# Interface mutations in a minibinder against an ArsR family regulator

The target was an ArsR family transcriptional regulator from Nitrososphaerota.

Target sequence: MSGREYSRKLVRPGSEIYSRIIEVLEKLGGKAMESNLLEELKKRGFDVSLPELRNMLMKLEIRDKVRVLSLDEERRVVELLVRLRSPEKA

Starting binder sequence: MNFKKYSKEELERMHDLLKEIYERDYILEEEYLEDAEREMLDALRNGGGARRKFLEFEKEIEELLKERN

The two are predicted to dock like this:
Amino acid sequence: MSGREYSRKLVRPGSEIYSRIIEVLEKLGGKAMESNLLEELKKRGFDVSLPELRNMLMKLEIRDKVRVLSLDEERRVVELLVRLRSPEKA
Amino acid sequence: MNFKKYSKEELERMHDLLKEIYERDYILEEEYLEDAEREMLDALRNGGGARRKFLEFEKEIEELLKERN
Repeated sequence: MSGREYSRKLVRPGSEIYSRIIEVLEKLGGKAMESNLLEELKKRGFDVSLPELRNMLMKLEIRDKVRVLSLDEERRVVELLVRLRSPEKA
Repeated sequence: MNFKKYSKEELERMHDLLKEIYERDYILEEEYLEDAEREMLDALRNGGGARRKFLEFEKEIEELLKERN
């Protein structure tokens, strides 16, 4: 029984978009409202929707690069995680 | 999340989705996900803690799949 084949989108953001998210978070002081992050990415020429940003932030969080905190159903804060001297797994 | 309510086939697709989320750098197209995958993806995205949830979901799904060989 063949598994279901996921339909992948033609557009694949390269690693540049993840680096850009981290860069922008750094410039915003390491912590930013999700809406501010989205606005800054758009100003820099990355045409990213909110659902797309949320997917990328989820992946960054799974990889321990950021932390996402929901303030309520609509507002979220994104915090860049600083790698310090502690190599422990989260 | 209660993974016991899903069929073996649903659990297998959810497990495949977790692998794809971790391994690939591209954006998933949500329009093509089935309900079970969509529920799990929503749970990962809501409320923070995505890394912890990812690890817990993977473990729970694997245990159920072994149970249902």

All structures and outcomes were computational predictions, and none was measured in the laboratory.

## 1. Arginine 45 to methionine

In the arginine 45 to methionine variant, predicted recognition of the target improved over the starting design. In binder helix 2, Arg45 had hydrogen-bonded to target Asn55 and rested against Met58. Met45 instead packed against target Arg54, Asn55 and Met58, keeping the backbone hydrogen bond to Arg76. An uncharged, flexible side chain probably suited a site flanked by target arginines better than another positive charge. This variant became the parent for the next step.

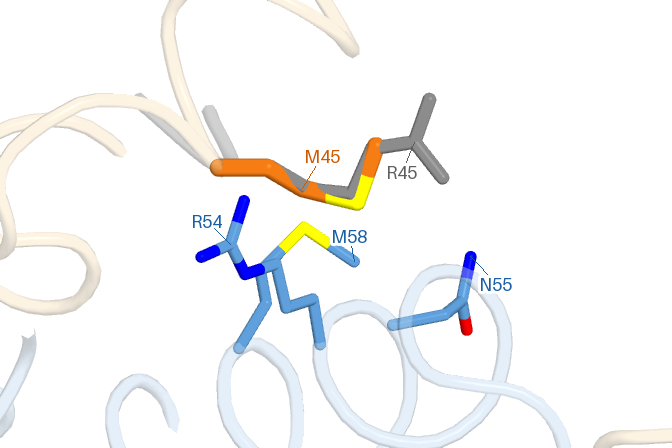
Arginine 45 (gray) to methionine (orange), with target Arg54, Asn55 and Met58 in blue. Dashes in these pictures mark polar contacts in a single prediction; the text follows the consensus of the predictions, so the two can differ.

## 2. Leucine 41 to histidine

A helix 2 mutation, leucine 41 to histidine, was predicted to weaken binding greatly. Leu41 had lain against target Met58, whereas the variant could not be placed reliably on the target. Losing that nonpolar contact may have mattered in this parent, which was retained.

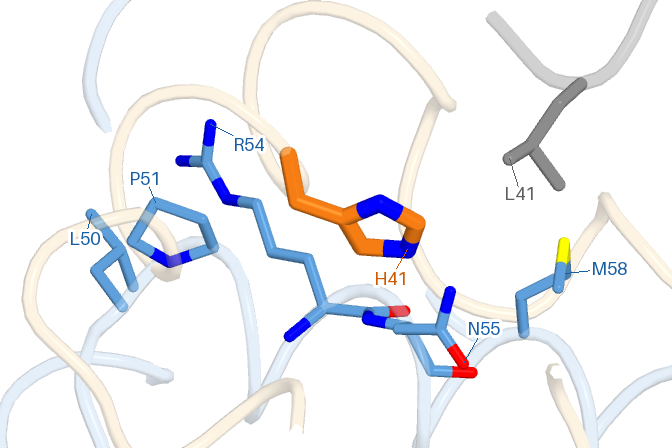
Leucine 41 to histidine, overlaid on the parent's pose near target Arg54, Asn55 and Met58.

## 3. Arginine 24 to serine

For arginine 24 to serine, predicted binding was higher. In the loop after binder helix 1, Arg24 had only grazed target Lys59 and Arg63. Ser24 formed backbone hydrogen bonds to both, and binder Ile21 gained one to target Arg63. A small, neutral residue plausibly let the loop settle against these positively charged neighbours. Ser24 was carried forward with Met45.

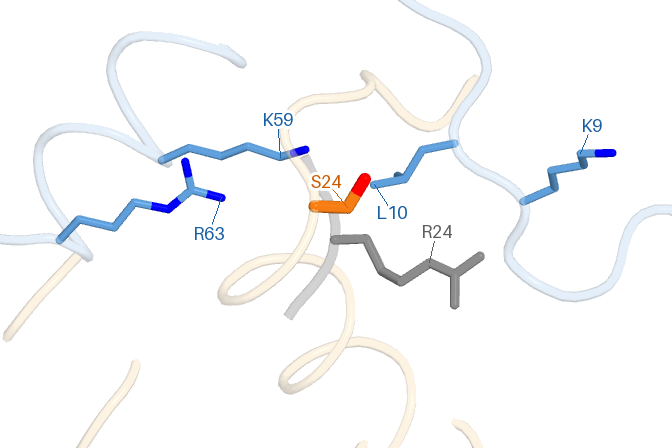
Arginine 24 to serine, with target Lys9, Leu10, Lys59 and Arg63.

## 4. Methionine 14 to lysine

In the methionine 14 to lysine variant, computed recognition was about equal to the parent's. Neither residue made a lasting target contact from this helix 1 position. Elsewhere, binder Ser24 gained a hydrogen bond to target Lys59 and binder Tyr32 met target Lys9, while binder Ile21 and Ile27 lost contacts with target Arg63 and Met56, respectively. These shifts may have offset one another, and Met14 was kept.

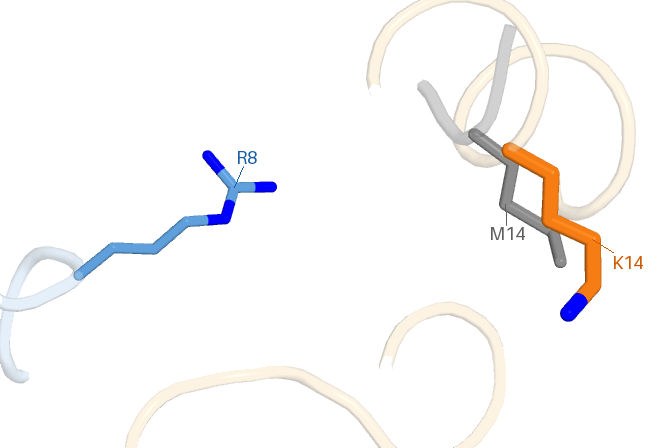
Methionine 14 to lysine, with target Arg8.

## 5. Arginine 51 to tyrosine

In binder helix 3, arginine 51 to tyrosine weakened predicted binding. Arg51 had hydrogen-bonded to the backbone of target Ile62 and packed against Ile62 and Asp64. Tyr51 extended the packing to target Glu61 and Arg67 but lost the hydrogen bond, and binder Ile21 lost its backbone bond to target Arg63. Broader contact apparently could not replace a positively charged hydrogen-bond donor beside acidic residues, so Arg51 stayed.

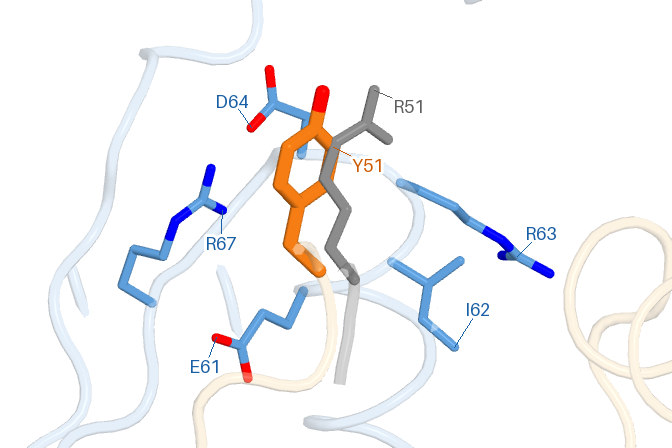
Arginine 51 to tyrosine, with target Glu61, Ile62, Asp64 and Arg67.

## 6. Leucine 17 to proline

For leucine 17 to proline, expected binding was far lower. Leu17 had no persistent contact with the target, yet the variant gave no dependable binding arrangement. Proline lacks the amide hydrogen needed within a helix and may have distorted binder helix 1, which led into the contacting loop. The mutation was dropped.

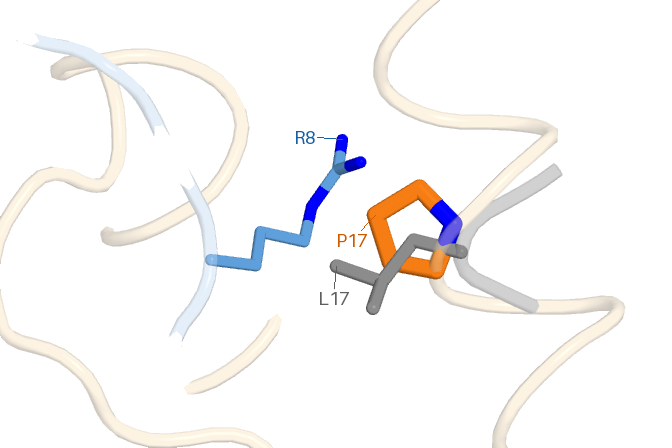
Leucine 17 to proline, with target Arg8.

## 7. Serine 24 to leucine

In the serine 24 to leucine variant, predicted recognition was far poorer than in the parent. Ser24 had tied the binder loop to target Lys59 and Arg63 through backbone hydrogen bonds; with leucine, the binder's placement became uncertain. Serine had now outperformed both arginine and leucine, suggesting that small size or polarity mattered beyond the removal of charge, and it was retained.

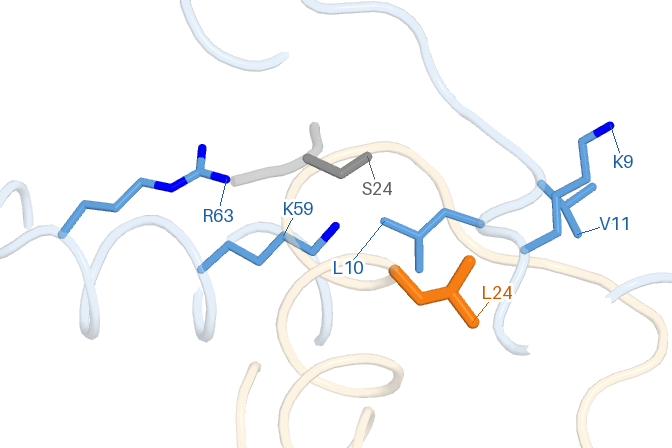
Serine 24 to leucine, superimposed on the parent's pose beside target Lys59 and Arg63.

## 8. Methionine 45 to aspartate

An acidic substitution in helix 2, methionine 45 to aspartate, sharply weakened modelled binding. Asp45 formed a salt bridge with target Arg76 but gave up methionine's packing against Arg54, Asn55 and Met58 and its backbone bond to Arg76. Binder Ala50 also lost its backbone hydrogen bond to target Glu61. The site seemed to reward a long side chain's packing more than charge pairing, and Met45 remained.

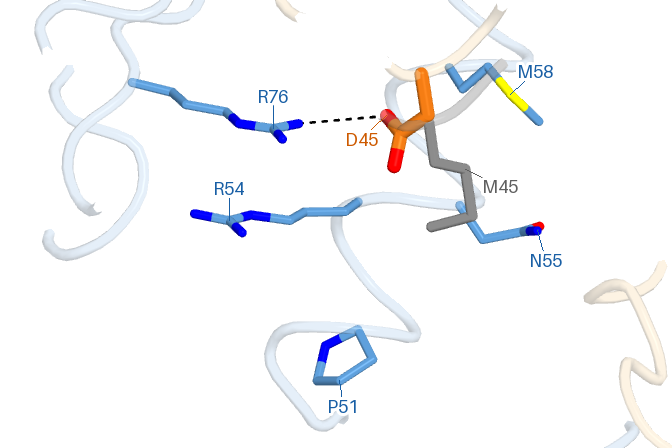
Methionine 45 to aspartate, with target Arg54, Asn55, Met58 and Arg76.

## 9. Isoleucine 27 to leucine

For isoleucine 27 to leucine, predicted binding held roughly steady. From the binder loop, Ile27 had touched target Glu52, Asn55 and Met56, and Leu27 preserved the contacts with Glu52 and Asn55. An aliphatic residue of the same size thus appeared sufficient, even without reaching Met56. The parent kept Ile27.

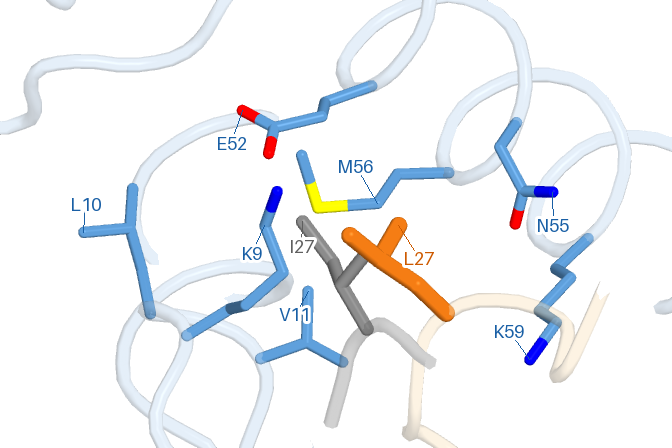
Isoleucine 27 to leucine, with target Glu52, Asn55 and Met56.

## 10. Leucine 41 to histidine

In the leucine 41 to histidine variant, now made in the parent carrying Ser24 and Met45, predicted recognition was greatly improved. Leu41 had packed against target Met58, whereas His41 only brushed Asn55 and Met58. Elsewhere, binder Glu20 gained a salt bridge with target Arg8, binder Tyr32 packed against that same arginine, and binder Ser24 added a hydrogen bond to target Lys59. Binder Ile21 lost its backbone bond to target Arg63.

The histidine's own contacts did not explain the gain. The contrast with step 2 suggested that its effect depended on Ser24, Met45 or both, perhaps through a small change in how the binder sat. This variant became the parent.

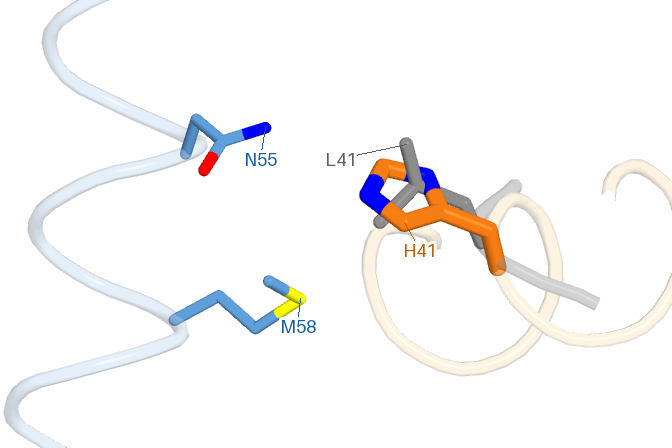
Leucine 41 to histidine, with target Asn55 and Met58.

## 11. Glutamate 31 to leucine

A loop mutation in the binder, glutamate 31 to leucine, was predicted to weaken binding severely. Glu31 had made no stable target contact, and the variant yielded no trustworthy complex, so contacts left the loss unexplained. A nonpolar residue might have altered the loop's preferred shape. Glu31 was kept.

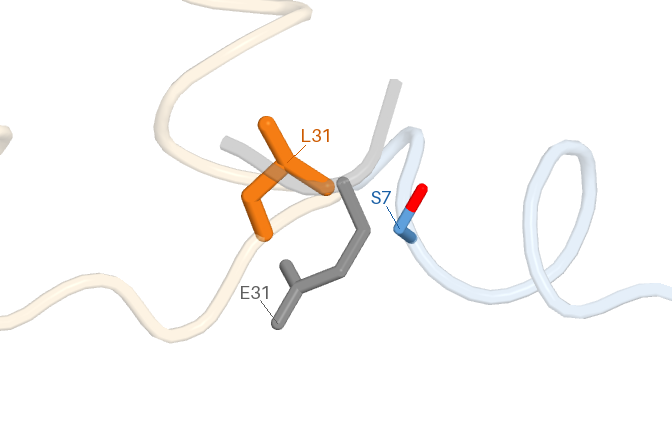
Leucine in place of glutamate 31, overlaid on the parent's pose near target Ser7.

## 12. Glutamate 29 to isoleucine

For glutamate 29 to isoleucine, computed binding was much lower. Glu29, in the binder loop, had rested against target Lys9, but the variant's position could not be resolved. An acidic side chain probably suited that basic neighbour better than a branched hydrocarbon did, although no salt bridge had been seen. The parent was unchanged.

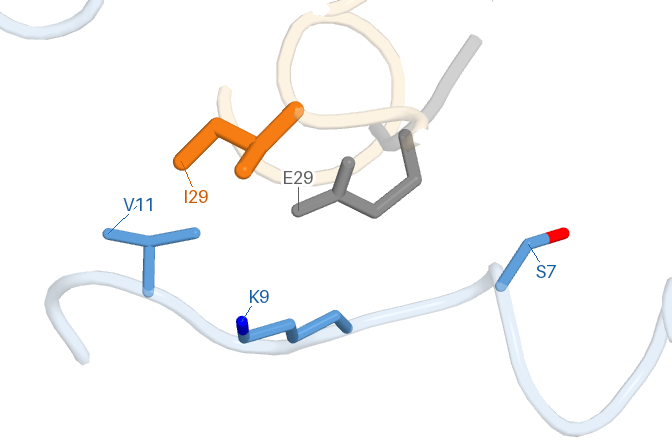
Glutamate 29 to isoleucine, set on the parent's pose with target Ser7, Lys9 and Val11.

## 13. Isoleucine 27 to tyrosine

In the isoleucine 27 to tyrosine variant, recognition was predicted to be far poorer. In this parent, Ile27 nestled among target Val11, Glu52 and Asn55; with tyrosine, no convincing complex emerged. Since leucine had been tolerated earlier, the larger aromatic ring may have exceeded the available space. The mutation was set aside.

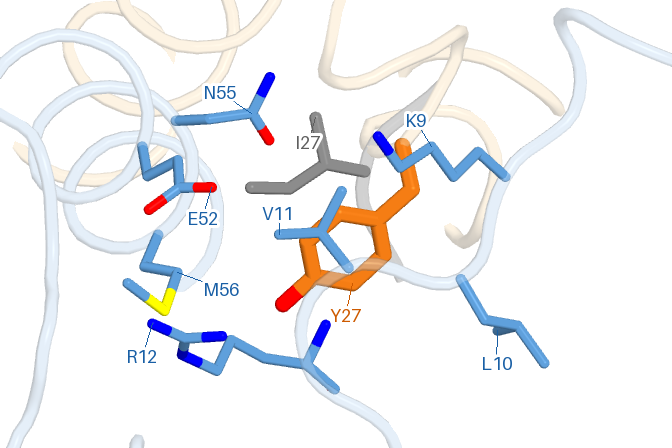
Isoleucine 27 to tyrosine, overlaid on the parent's pose among target Val11, Glu52 and Asn55.

## 14. Glutamate 34 to isoleucine

Further along the binder loop, glutamate 34 to isoleucine weakened predicted binding. Glu34 had packed against target Arg4 and formed a salt bridge with it, whereas Ile34 held no consistent contact. Binder Ser24 also lost a hydrogen bond to target Lys59, and binder Tyr32 left target Arg8. Removal of the charge pair was the likeliest cause, and Glu34 stayed.

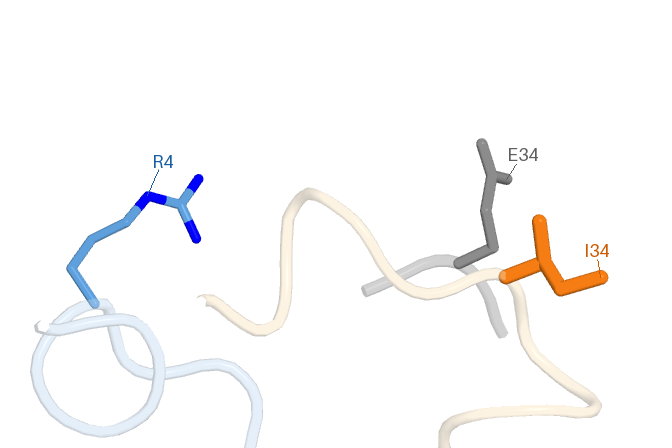
Glutamate 34 to isoleucine, with target Arg4.

## 15. Aspartate 25 to serine

For aspartate 25 to serine, modelled binding was far lower. Asp25, in the binder loop, had contacted target Gly14 and Tyr18, with a backbone hydrogen bond to Tyr18 and a salt bridge to Arg63. The variant had no well-defined placement, possibly because neutral serine could not sustain that ionic anchor. Asp25 was retained.

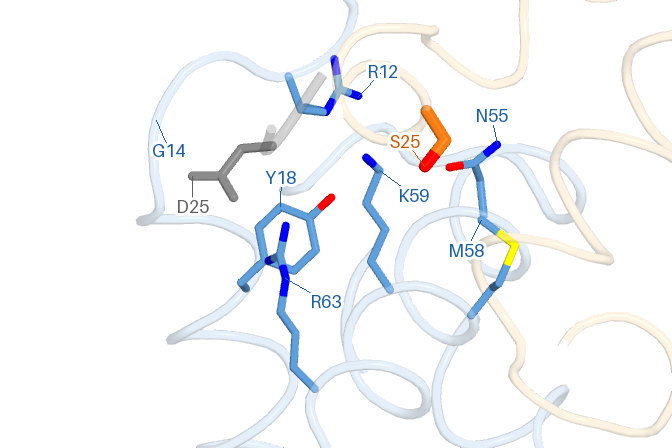
Aspartate 25 to serine, superimposed on the parent's pose with target Gly14, Tyr18 and Arg63.

## 16. Tyrosine 26 to methionine

In the tyrosine 26 to methionine variant, expected recognition was much poorer than in the parent. Tyr26 had leaned on target Leu10 and made a backbone hydrogen bond to Lys59. The variant's contacts could not be assigned reliably, but flexible methionine may have braced the binder loop less well than a rigid ring. Tyr26 remained.

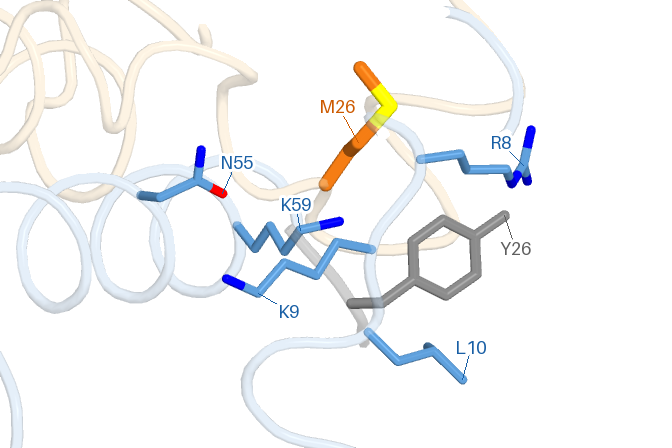
Tyrosine 26 to methionine, set on the parent's pose beside target Leu10 and Lys59.

## 17. Glutamate 23 to glutamine

At the end of binder helix 1, glutamate 23 to glutamine greatly weakened predicted binding. Glu23 had only skimmed target Arg63, too light a contact to explain why the variant lacked a clear binding mode. Longer-range attraction to the basic target surface may have contributed. The parent kept Glu23.

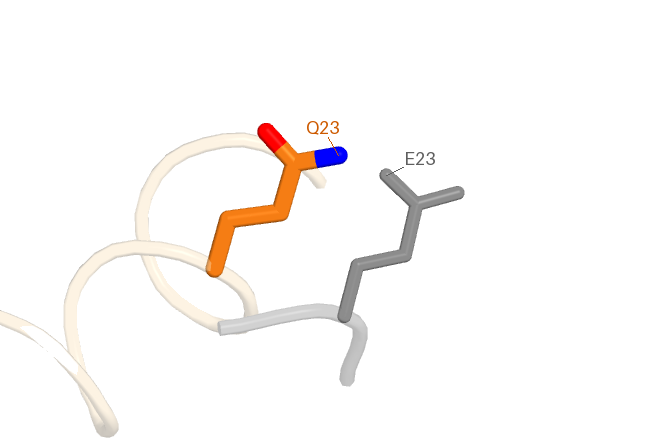
Glutamate 23 to glutamine, overlaid on the parent's pose, with no target residue near enough to draw.

## 18. Glycine 49 to lysine

For glycine 49 to lysine, predicted binding was far lower. Gly49, in the turn between binder helices 2 and 3, had formed a backbone hydrogen bond to target Glu61. Although lysine could in principle pair with that glutamate, the variant could not be positioned with confidence. The turn may have required backbone angles accessible mainly to glycine, and the mutation was discarded.

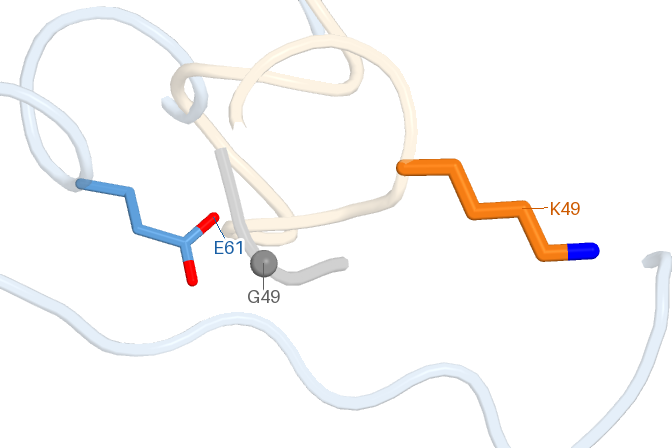
Glycine 49 to lysine, superimposed on the parent's pose near target Glu61.

## The preferred design and the target's requirements

The best design was the variant from step 10, combining Ser24, His41 and Met45. Its predicted binding was far better than that of the starting design, and its interface was modelled with confidence.

Final binder sequence: MNFKKYSKEELERMHDLLKEIYESDYILEEEYLEDAEREMHDALMNGGGARRKFLEFEKEIEELLKERN

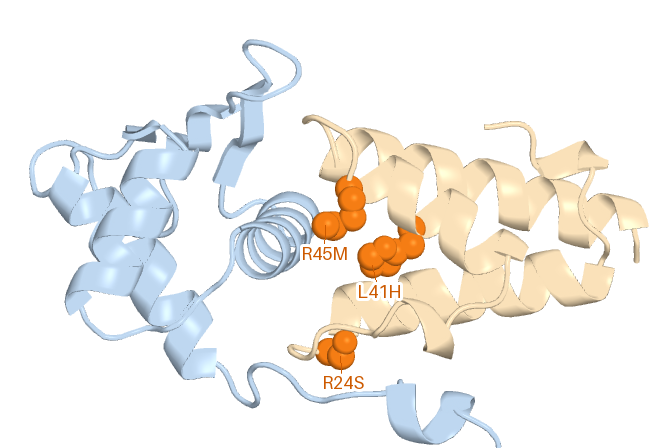
The final complex, with the target in pale blue, the binder in pale orange and the mutated side chains as orange spheres.

The predictions favored an acidic binder surface facing the target's basic residues, with binder Glu20, Asp25 and Glu34 pairing with target Arg8, Arg63 and Arg4, respectively. Glutamate was also preferred at binder positions 23, 29 and 31, for less evident reasons. The loop fared best with a small polar residue at 24, an aromatic ring at 26 and a medium-sized aliphatic side chain at 27.

Along the target helix bearing Met58 and Ile62, the favored binder packed through Tyr22, Leu44, Ala50 and Phe54, with a long, uncharged side chain at 45, glycine at 49 and a hydrogen-bonding arginine at 51. Histidine at 41 was favored only once Ser24 and Met45 were present. The predictions argued against proline within helix 1, bulky residues at 24 or 49, tyrosine at 27 or 51, neutralizing the acidic residues in and beside the loop, and trading the packing at 45 for a salt bridge.